Client: This site mixes its demands. A helix edge crowded with acidic side chains runs into a loop with a proline, and a basic patch lies off to one side. A binder has to satisfy buried charge and still find enough greasy surface to hold on to. The target is a CopY family transcriptional regulator from Actinomycetes, and the sequence I have may be only one domain of it.

Target: MHAGEHEEGRRRHGELEGQVLMVLWAADRPLTGAEVHEGLGAPELSYKTVLTVLTRLLGKGRVAREKVGRAFVFRPVPDGSADAAERMARVLARGADRAAVLQGFVDAIGPADEAMLRALLEGRPGRRP

The binder is an antibody Fv, a VH paired with a VL, numbered sequentially along each chain.

Starting design: VH: QVQLKESGPGLVAPSQSLSITCTVSGFSHPFYSGNWVRQPPGKGLEWLGMITYNGNTYYNSALKSRLSISKDNSKSQVFLKMNSLHTDDTARYYCARGPTGIMQYWGQGTTLTVSS VL: DIQMTQSPASLSASVGETVTITCRASGNVDEDLAWYQQKQGKSPQLLVYYADNLADGVPSRFSGSGSGTQYSLKINSLQPEDFGSYYCQHRHGSSFTFGGGTKLEIK

A model of the two together, with the target as the first chain:
Amino acid sequence: MHAGEHEEGRRRHGELEGQVLMVLWAADRPLTGAEVHEGLGAPELSYKTVLTVLTRLLGKGRVAREKVGRAFVFRPVPDGSADAAERMARVLARGADRAAVLQGFVDAIGPADEAMLRALLEGRPGRRP
Amino acid sequence: QVQLKESGPGLVAPSQSLSITCTVSGFSHPFYSGNWVRQPPGKGLEWLGMITYNGNTYYNSALKSRLSISKDNSKSQVFLKMNSLHTDDTARYYCARGPTGIMQYWGQGTTLTVSS
Amino acid sequence: DIQMTQSPASLSASVGETVTITCRASGNVDEDLAWYQQKQGKSPQLLVYYADNLADGVPSRFSGSGSGTQYSLKINSLQPEDFGSYYCQHRHGSSFTFGGGTKLEIK
């Protein structure tokens, strides 16, 4: 399936954001914008561009910022939805009777969440583990 | 505490080659480049080149044909090699580190004299 | 390569005065400009990076400014410890050129 030109432009934008996040996750501590710039390995990329991307990620909740001395440092924020989904998958994989675990989960959720789950499953292409 | 120390030969004859080692301590693998800067007696600072965190090298264009910068991360060392020395290469040589050529940390420098 | 023209080459001023040192770049350096101080017999020290960001530990009487091709370092209320040489450096692209320096003498 060919992605549209609109999607391709978005992919180039998201590639730099992904690279910045990878630098932040590779670090063993929060980084200044200058340290993020160094970690990208492209000194010809302007510092303003790096700050623009960090500011965009901050606005999306993908990074957090705090002031240390005179400088801001940045750290990655785990995707809360991805963390929750991973925990759910681990609980399911740990159970000896997956059907019973899934039935219990469905029984525990409310009607609105059940309707949403049904819609998501019906919209999903025929992908099985 | 971050410390940088340059180690070199002190005195070298013209036409020979220079090797200077910068040993870095107190770093916990920050995203910093390694830079080399020299200062002839009574003169200003001259940037020689850098090696980035991920190994890319950049050089002063006037000196590029004679310079080589490398590093050994396992020993926390950055190296400068300069070929075909002239008496004009007499200077104090500094290593310096910081992100993307911003030189936040400096060594004390080592003096090179090029003389017959 | 972008060339840096730093002025003045030397400057004498009294304690308490305000001085300004300038750098002109031969092309746009997009605020990728730093200022360094070098006291007699010592290694350089970073004062300012990205044109106007003061490095940690630098007194607030120092400030950087500028854009495009014109940049300045201002020192308010000079102190005796400010004596020494000052250098700008651009870091735009793959060329990292220092200015010629300014020697500041305190009367």
């Amino acid at each position: 399936m060919h992605a549209g030109e609109h999607e391709e432009g978005r992919r180039r934008h998201g590639e730099l954001e992904g690279q910045v996040l990878m630098v932040l996750w590779a670090a063993d501590r929060p980084l200044t914008g200058a340290e993020v710039h160094e970690g990208l390995g492209a000194p010809e990329l302007s510092y303003k561009t790096v700050l623009t991307v960090l500011t965009r990620l901050l606005g999306k909740g993908r990074v957090a910022r705090e002031k240390v001395g005179r400088a801001f440092v940045f750290r990655p924020v785990p995707d809360g939805s991805a963390d929750a989904a991973e925990r759910m998958a681990r609980v399911l994989a740990r159970g000896a009777d997956r059907a019973a675990v899934l039935q219990g989960f469905v029984d525990a959720i409310g009607p609105a969440d059940e309707a949403m789950l049904r819609a998501l499953l019906e919209g999903r292409p025929g992908r099985r583990p | 505490q971050v410390q940088l120390k340059e180690s070199g030969p002190g005195l070298v004859a013209p036409s020979q080659s220079l090797s200077i080692t910068c040993t870095v301590s107190g770093f916990s693998h920050p995203f910093y480049s390694g830079n080399w800067v020299r200062q002839p007696p009574g003169k200003g600072l001259e940037w020689l080149g850098m090696i980035t965190y991920n190994g890319n090298t950049y050089y002063n264009s006037a000196l590029k044909s004679r310079l080589s910068i490398s590093k050994d991360n396992s020993k926390s060392q950055v190296f400068l090699k300069m070929n075909s020395l002239h008496t004009d290469d007499t200077a104090r040589y500094y290593c310096a580190r910081g992100p993307t050529g911003i030189m936040q940390y400096w060594g004390q420098g080592t003096t090179l004299t090029v003389s017959s | 390569d972008i060339q840096m023209t730093q002025s003045p080459a030397s400057l004498s001023a009294s304690v308490g005065e305000t001085v300004t040192i300038t750098c002109r770049a031969s092309g746009n350096v997009d605020e990728d400009l730093a200022w360094y101080q070098q006291k007699q017999g010592k290694s350089p020290q970073l004062l300012v990076y990205y044109a106007d960001n003061l490095a940690d530990g630098v007194p607030s009487r120092f400030s950087g400014s500028g854009s495009g091709t014109q940049y300045s370092l201002k020192i308010n209320s000079l102190q005796p410890e400010d004596f020494g040489s000052y250098y700008c450096q651009h870091r735009h692209g793959s060329s990292f050129t220092f200015g010629g320096g300014t020697k500041l003498e305190i009367k």

How does it sit on the target?

Consultant: One caution covers everything here: the structures and the affinities both come from a prediction model, and no assay has tested them. In the modelled complex, VH handles the acidic edge. F31 in CDR-H1 lies among target V23, A27, L31, E35, E38 and G39, and the backbones of S33, Y53 and T100 all hydrogen-bond to target E38. M50 and Y58 in CDR-H2 cover target P43. VL takes the basic side: D30 and E31 in CDR-L1 form salt bridges with target K48, Y50 rests on target Y47, and the stretch from L54 to V58 engages target R70.

Client: Take Y58 in CDR-H2, which lies against target P43 and hydrogen-bonds to target E44. The first variant is Y58R in VH. Arginine could pair with that glutamate, so does it help?

Consultant: Predicted affinity is far lower, and the model no longer finds a dependable placement for the binder. The starting design remains the best design so far. A likely reason is that arginine gives up the aromatic ring that covered the proline, and its positive charge does not make up for that.

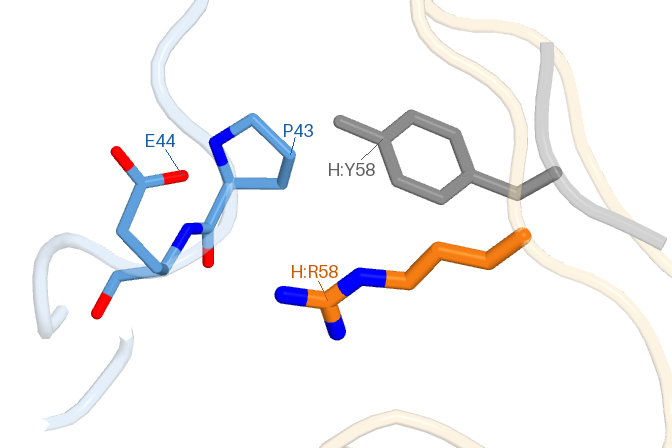
VH Y58R near target P43 and E44, with the old side chain in gray, the new one in orange and the target's residues in blue. In every panel, a dashed line is a polar contact in that particular model; only those that persist from model to model count as bonds in the text.

Client: The next variant is S28I in VH. S28 is in CDR-H1 and has no lasting contact with the target. Is there room for something greasier?

Consultant: The prediction says no: affinity is far lower and the placement is lost. The contacts don't explain it, since S28 was touching nothing steadily. One can only note that a polar side chain has become a hydrophobic one. The best design so far is unchanged.

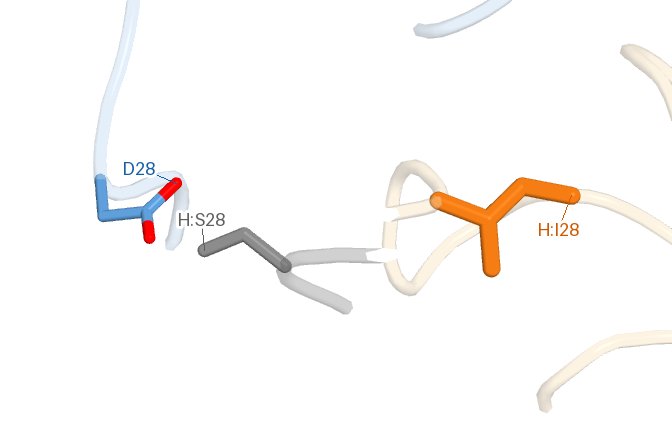
VH S28I laid onto the earlier design's pose, with target D28 drawn.

Client: Now three mutations together. In VH, N56D replaces a CDR-H2 side chain that hydrogen-bonds to the backbone of target G41, and G98K changes a CDR-H3 glycine that grazes target E38. In VL, R91N changes a CDR-L3 arginine that brushes target H37.

Consultant: As a set, they make predicted affinity far lower, with no reliable pose to inspect, so the variant is dropped. N56D does bring a negative charge towards an already acidic region, which may hurt, but nothing here separates the three.

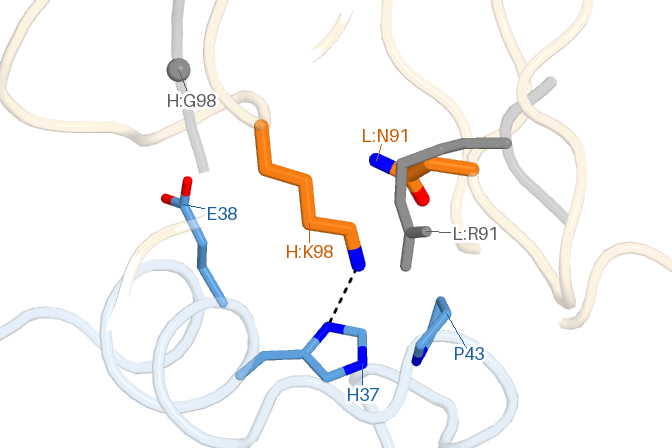
VH G98K and VL R91N near target H37, E38 and P43.

Client: Y53 in CDR-H2 lies against target E38 and also hydrogen-bonds to it through its backbone. What about a larger aromatic, Y53W in VH?

Consultant: Predicted affinity is again far lower, and no trustworthy arrangement survives. Tryptophan is bulkier than tyrosine, so crowding beside the helix is a plausible cause, though without a settled pose it stays a guess. The starting design is still the one to beat.

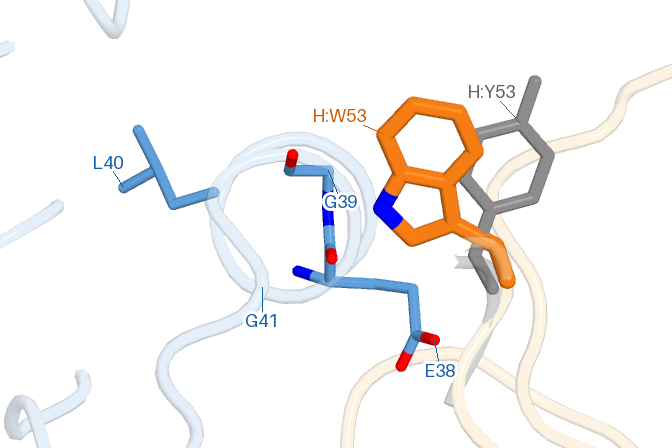
VH Y53W laid onto the earlier design's pose, near target E38, G39, L40 and G41.

Client: Another triple. In VH, P30V alters a CDR-H1 proline that skims target R29, and G98P alters the glycine near target E38. In VL, D56T alters a CDR-L2 aspartate whose side chain hydrogen-bonds to the backbone of target R70.

Consultant: This variant is predicted to bind far more weakly, and its pose is not credible either. D56T removes a negative charge next to an arginine, which could matter, but the blame can't be divided among three mutations. Nothing is carried forward.

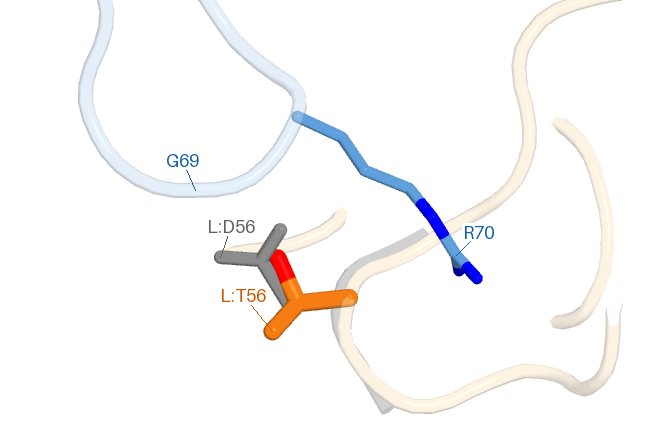
VL D56T laid onto the earlier design's pose, near target G69 and R70.

Client: T100 in CDR-H3 touches target H37 and hydrogen-bonds to target E38 through its backbone. The variant is T100I in VH, which swaps a hydroxyl for more hydrocarbon.

Consultant: Here predicted affinity is higher, and T100I becomes part of the best design so far. I100 keeps the backbone bond to target E38 and now lies against target E38 and P43. Elsewhere, VL D30 gains a hydrogen bond to target S46, while VH Y58 loses its bond to target E44. The likely gain is greasy surface meeting the proline.

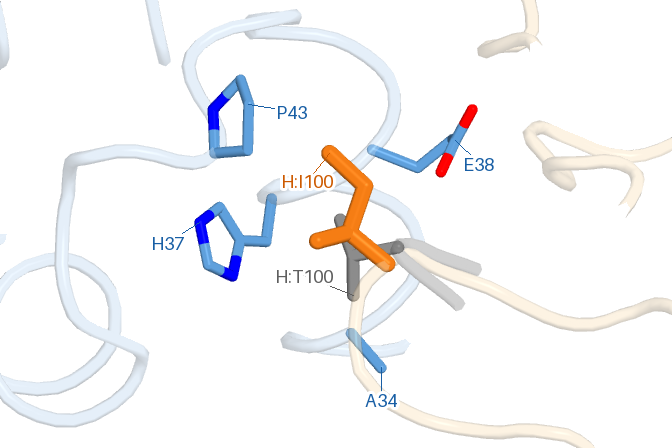
VH T100I near target A34, H37, E38 and P43.

Client: With I100 in place, return to Y53, which still contacts target E38 through both side chain and backbone. Does the smaller, non-aromatic Y53I in VH do better?

Consultant: Predicted affinity is lower, though this time the pose holds. I53 keeps both kinds of contact with target E38, but VH F31 no longer rests on that glutamate. Losing the tyrosine's ring and hydroxyl may account for some of the drop. The design with T100I alone stays in front.

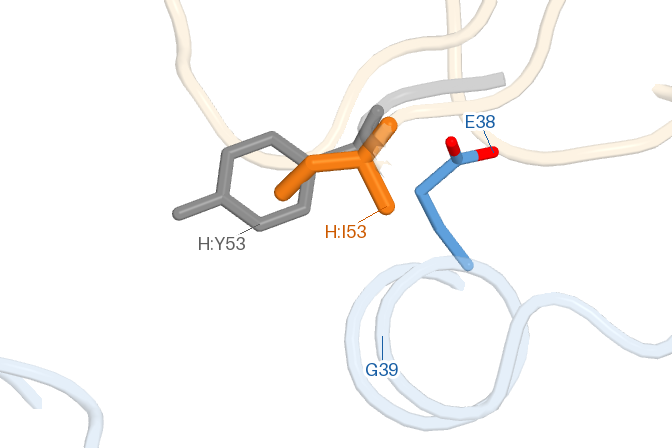
VH Y53I near target E38 and G39.

Client: Next, three at once. In VH, S33T changes a CDR-H1 serine that hydrogen-bonds to target E38 through backbone and side chain, and I100Y replaces the new isoleucine, which touches target E38 and P43. In VL, Y49T changes a framework tyrosine that grazes target A71.

Consultant: The combination sends predicted affinity far down, and the pose goes with it. Two of the mutations fall on residues that hold target E38, so added bulk there is a reasonable suspect, but no single one can be singled out. The best design so far stands.

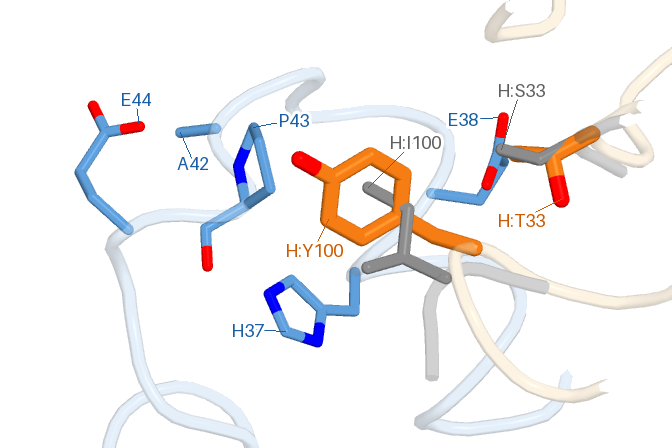
VH S33T and I100Y laid onto the earlier design's pose, near target H37, E38, A42, P43 and E44.

Client: P30 in CDR-H1 has only glancing contact with target R29 and E35. What does P30T in VH do by itself?

Consultant: Practically nothing: predicted affinity is about the same. T30 makes no lasting contact with the target, which fits a position that contributed little to begin with. The mutation is not adopted.

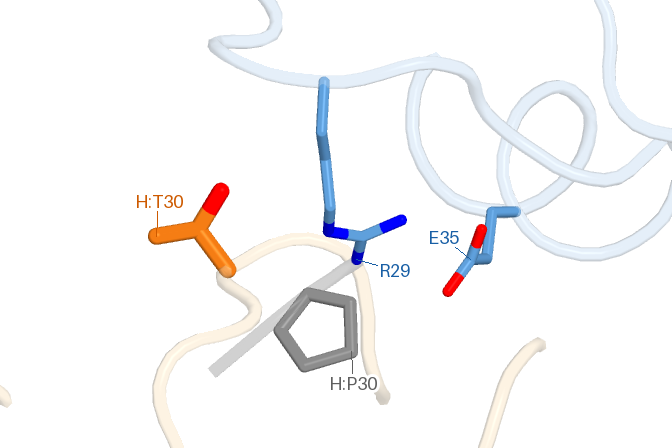
VH P30T near target R29 and E35.

Client: Back to D56 in CDR-L2, whose side chain hydrogen-bonds to the backbone of target R70. Could an aromatic ring serve there, as D56Y in VL?

Consultant: Predicted affinity is far lower and the placement collapses. Tyrosine is larger and lacks the negative charge that suits a neighbouring arginine, which probably counts against it. The best design so far keeps its aspartate.

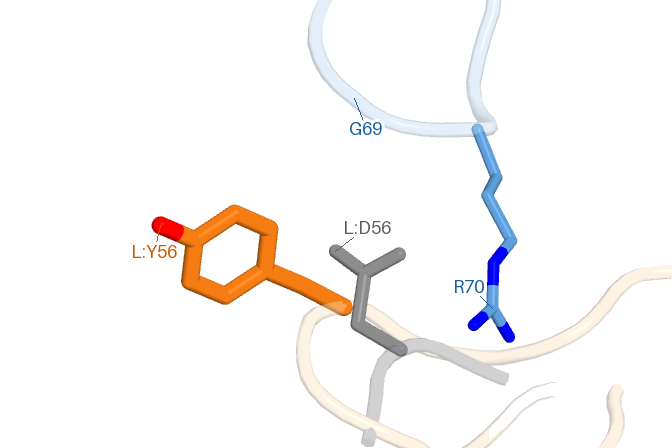
VL D56Y near target G69 and R70.

Client: The following variant repeats two mutations and adds one. P30T and Y53I in VH return, at the residues near target R29 and E35 and against target E38. A55L is new in VL, at a CDR-L2 alanine whose backbone hydrogen-bonds to target R70.

Consultant: Together they give a higher predicted affinity, and all three are carried forward. I53 holds target E38 as before, L55 keeps the backbone bond to target R70, T30 again touches nothing steadily, and F31 again loses target E38. Since P30T alone was neutral and Y53I alone was unfavorable, A55L, with its larger hydrophobic side chain, is the natural suspect. It was never tried alone, though, so the benefit could lie in the combination.

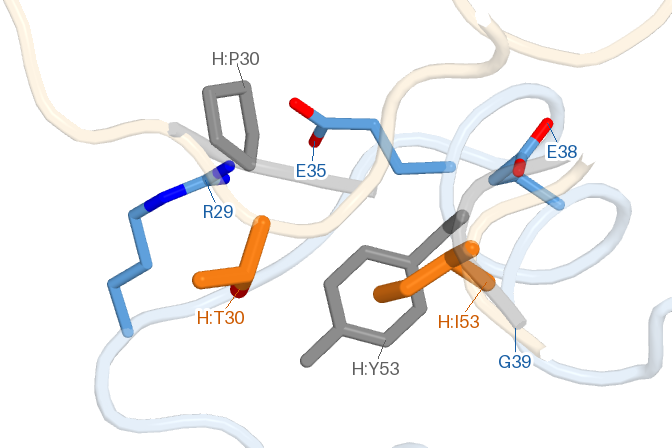
VH P30T and Y53I near target R29, E35, E38 and G39.

Client: R91 in CDR-L3 now has no steady contact with the target. The variant is R91T in VL, which trades a long charged side chain for a short neutral one.

Consultant: Predicted affinity is higher, and R91T joins the best design so far. T91 touches nothing on the target either, so the change shows up elsewhere: VH F31 regains target E38, VH N54 hydrogen-bonds to the backbone of target G39, and VL D30 settles against target S46. The contacts don't show how position 91 brings this about.

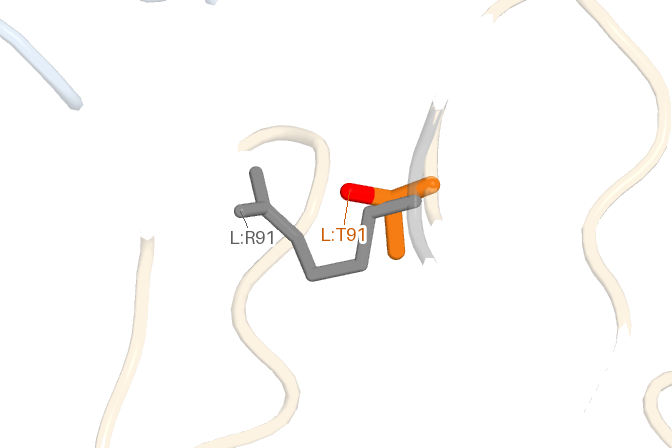
VL R91T, with no target residue close enough to be drawn.

Client: The background has changed, so D56Y in VL gets a second look. D56 now lies against target G69 and R70 and still hydrogen-bonds to the backbone of R70.

Consultant: The pose survives this time, but predicted affinity is still lower. Y56 rests on target R70, yet L54, L55 and V58 in VL all lose their contacts with that arginine. New ones form at target P43, through VL G93 and F96, without making up the difference. The aspartate's smaller size and negative charge again look the better match, and D56 stays.

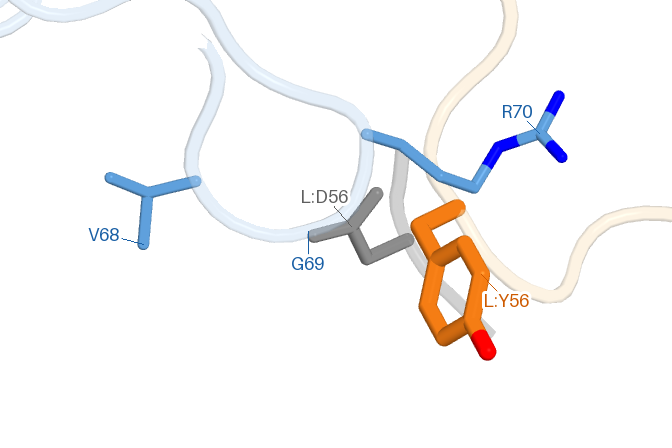
VL D56Y near target V68, G69 and R70.

Client: Now a VH triple. Y32R changes a CDR-H1 tyrosine that skims target E38, S33I changes the serine bonded to target E38 through backbone and side chain, and P99Y changes a CDR-H3 proline resting on target A34.

Consultant: Predicted affinity falls a long way, and no usable pose remains. S33I swaps a polar side chain for one that cannot hydrogen-bond to the glutamate, a plausible contributor. With three mutations made together, that can't be confirmed, and the variant is set aside.

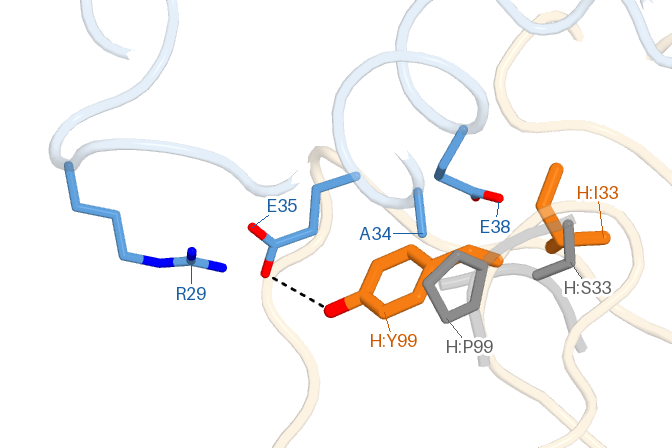
VH S33I and P99Y near target R29, A34, E35 and E38.

Client: E31 in CDR-L1 now has only slight contact with target K48. Does the shorter acid, E31D in VL, make any difference?

Consultant: Not a meaningful one, as predicted affinity is about the same. D31 does form a salt bridge with target K48 and lies against it, but the gain doesn't register, perhaps because VL D30 already supplies a negative charge to that lysine. The best design so far is kept as it is.

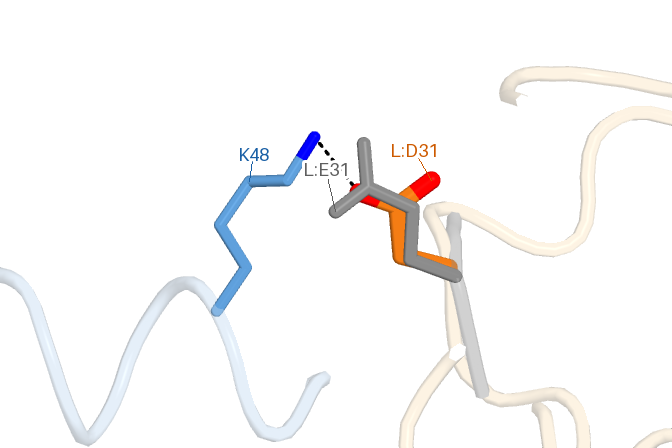
VL E31D near target K48.

Client: L54 in CDR-L2 lies against target R70. The variant is L54I in VL, the same size with a different branching.

Consultant: Predicted affinity is once more about the same. I54 lies against target R70 just as leucine did, which is reasonable for two side chains so alike in size and greasiness. The mutation isn't taken up.

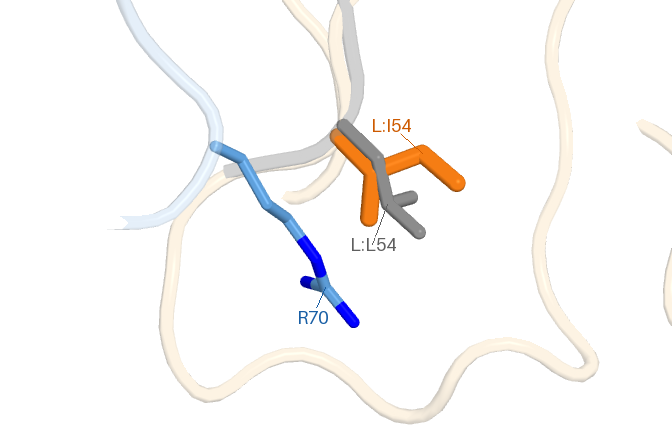
VL L54I near target R70.

Client: Which design comes out ahead, then?

Consultant: The overall best carries P30T, Y53I and T100I in VH, with A55L and R91T in VL. Its predicted affinity is far higher than the starting design's, and its modelled interface is confident.

Final design: VH: QVQLKESGPGLVAPSQSLSITCTVSGFSHTFYSGNWVRQPPGKGLEWLGMITINGNTYYNSALKSRLSISKDNSKSQVFLKMNSLHTDDTARYYCARGPIGIMQYWGQGTTLTVSS VL: DIQMTQSPASLSASVGETVTITCRASGNVDEDLAWYQQKQGKSPQLLVYYADNLLDGVPSRFSGSGSGTQYSLKINSLQPEDFGSYYCQHTHGSSFTFGGGTKLEIK

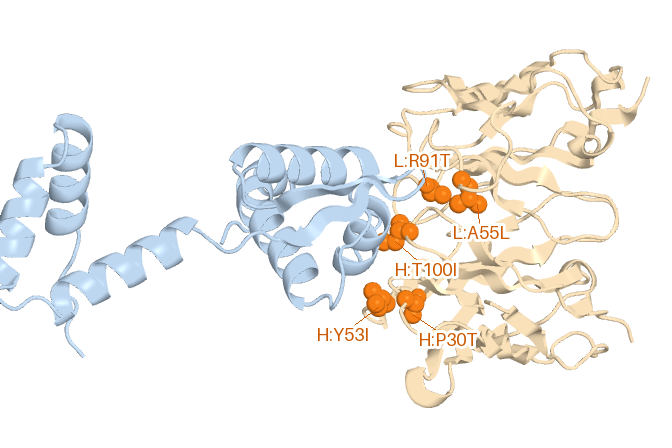
The whole final complex, with the target in pale blue, the binder in pale orange and the side chains that differ from the start as orange spheres.

Client: What does this target want from a binder?

Consultant: The predictions favor a VH that gathers around target E38. F31 brings an aromatic ring, S33 a small polar side chain, and the backbones of residues 33, 53 and 100 hydrogen-bond to that glutamate. Serine at 33 was replaced only in combinations that failed, so its importance is likely rather than shown. Position 100 favors a greasy isoleucine over threonine, and 58 favors tyrosine over arginine beside target P43. At 53, tryptophan looks harmful. Isoleucine is less clear, since it lowers predicted affinity alone yet belongs to the best design.

On VL, the predictions favor acidic residues near target K48, with glutamate and aspartate equivalent at 31. They also favor aspartate at 56 beside target R70, where tyrosine did worse in both backgrounds. Leucine or isoleucine serves at 54. Leucine at 55 looks promising but was never isolated, and threonine at 91 helps for reasons the contacts leave open.

As for what to avoid, the predictions warn against a hydrophobic side chain at VH 28 and against giving up the aromatic ring at VH 58. They also suggest that charge alone is a poor guide here: an arginine near target E44 did not help, and an extra salt bridge to target K48 changed little.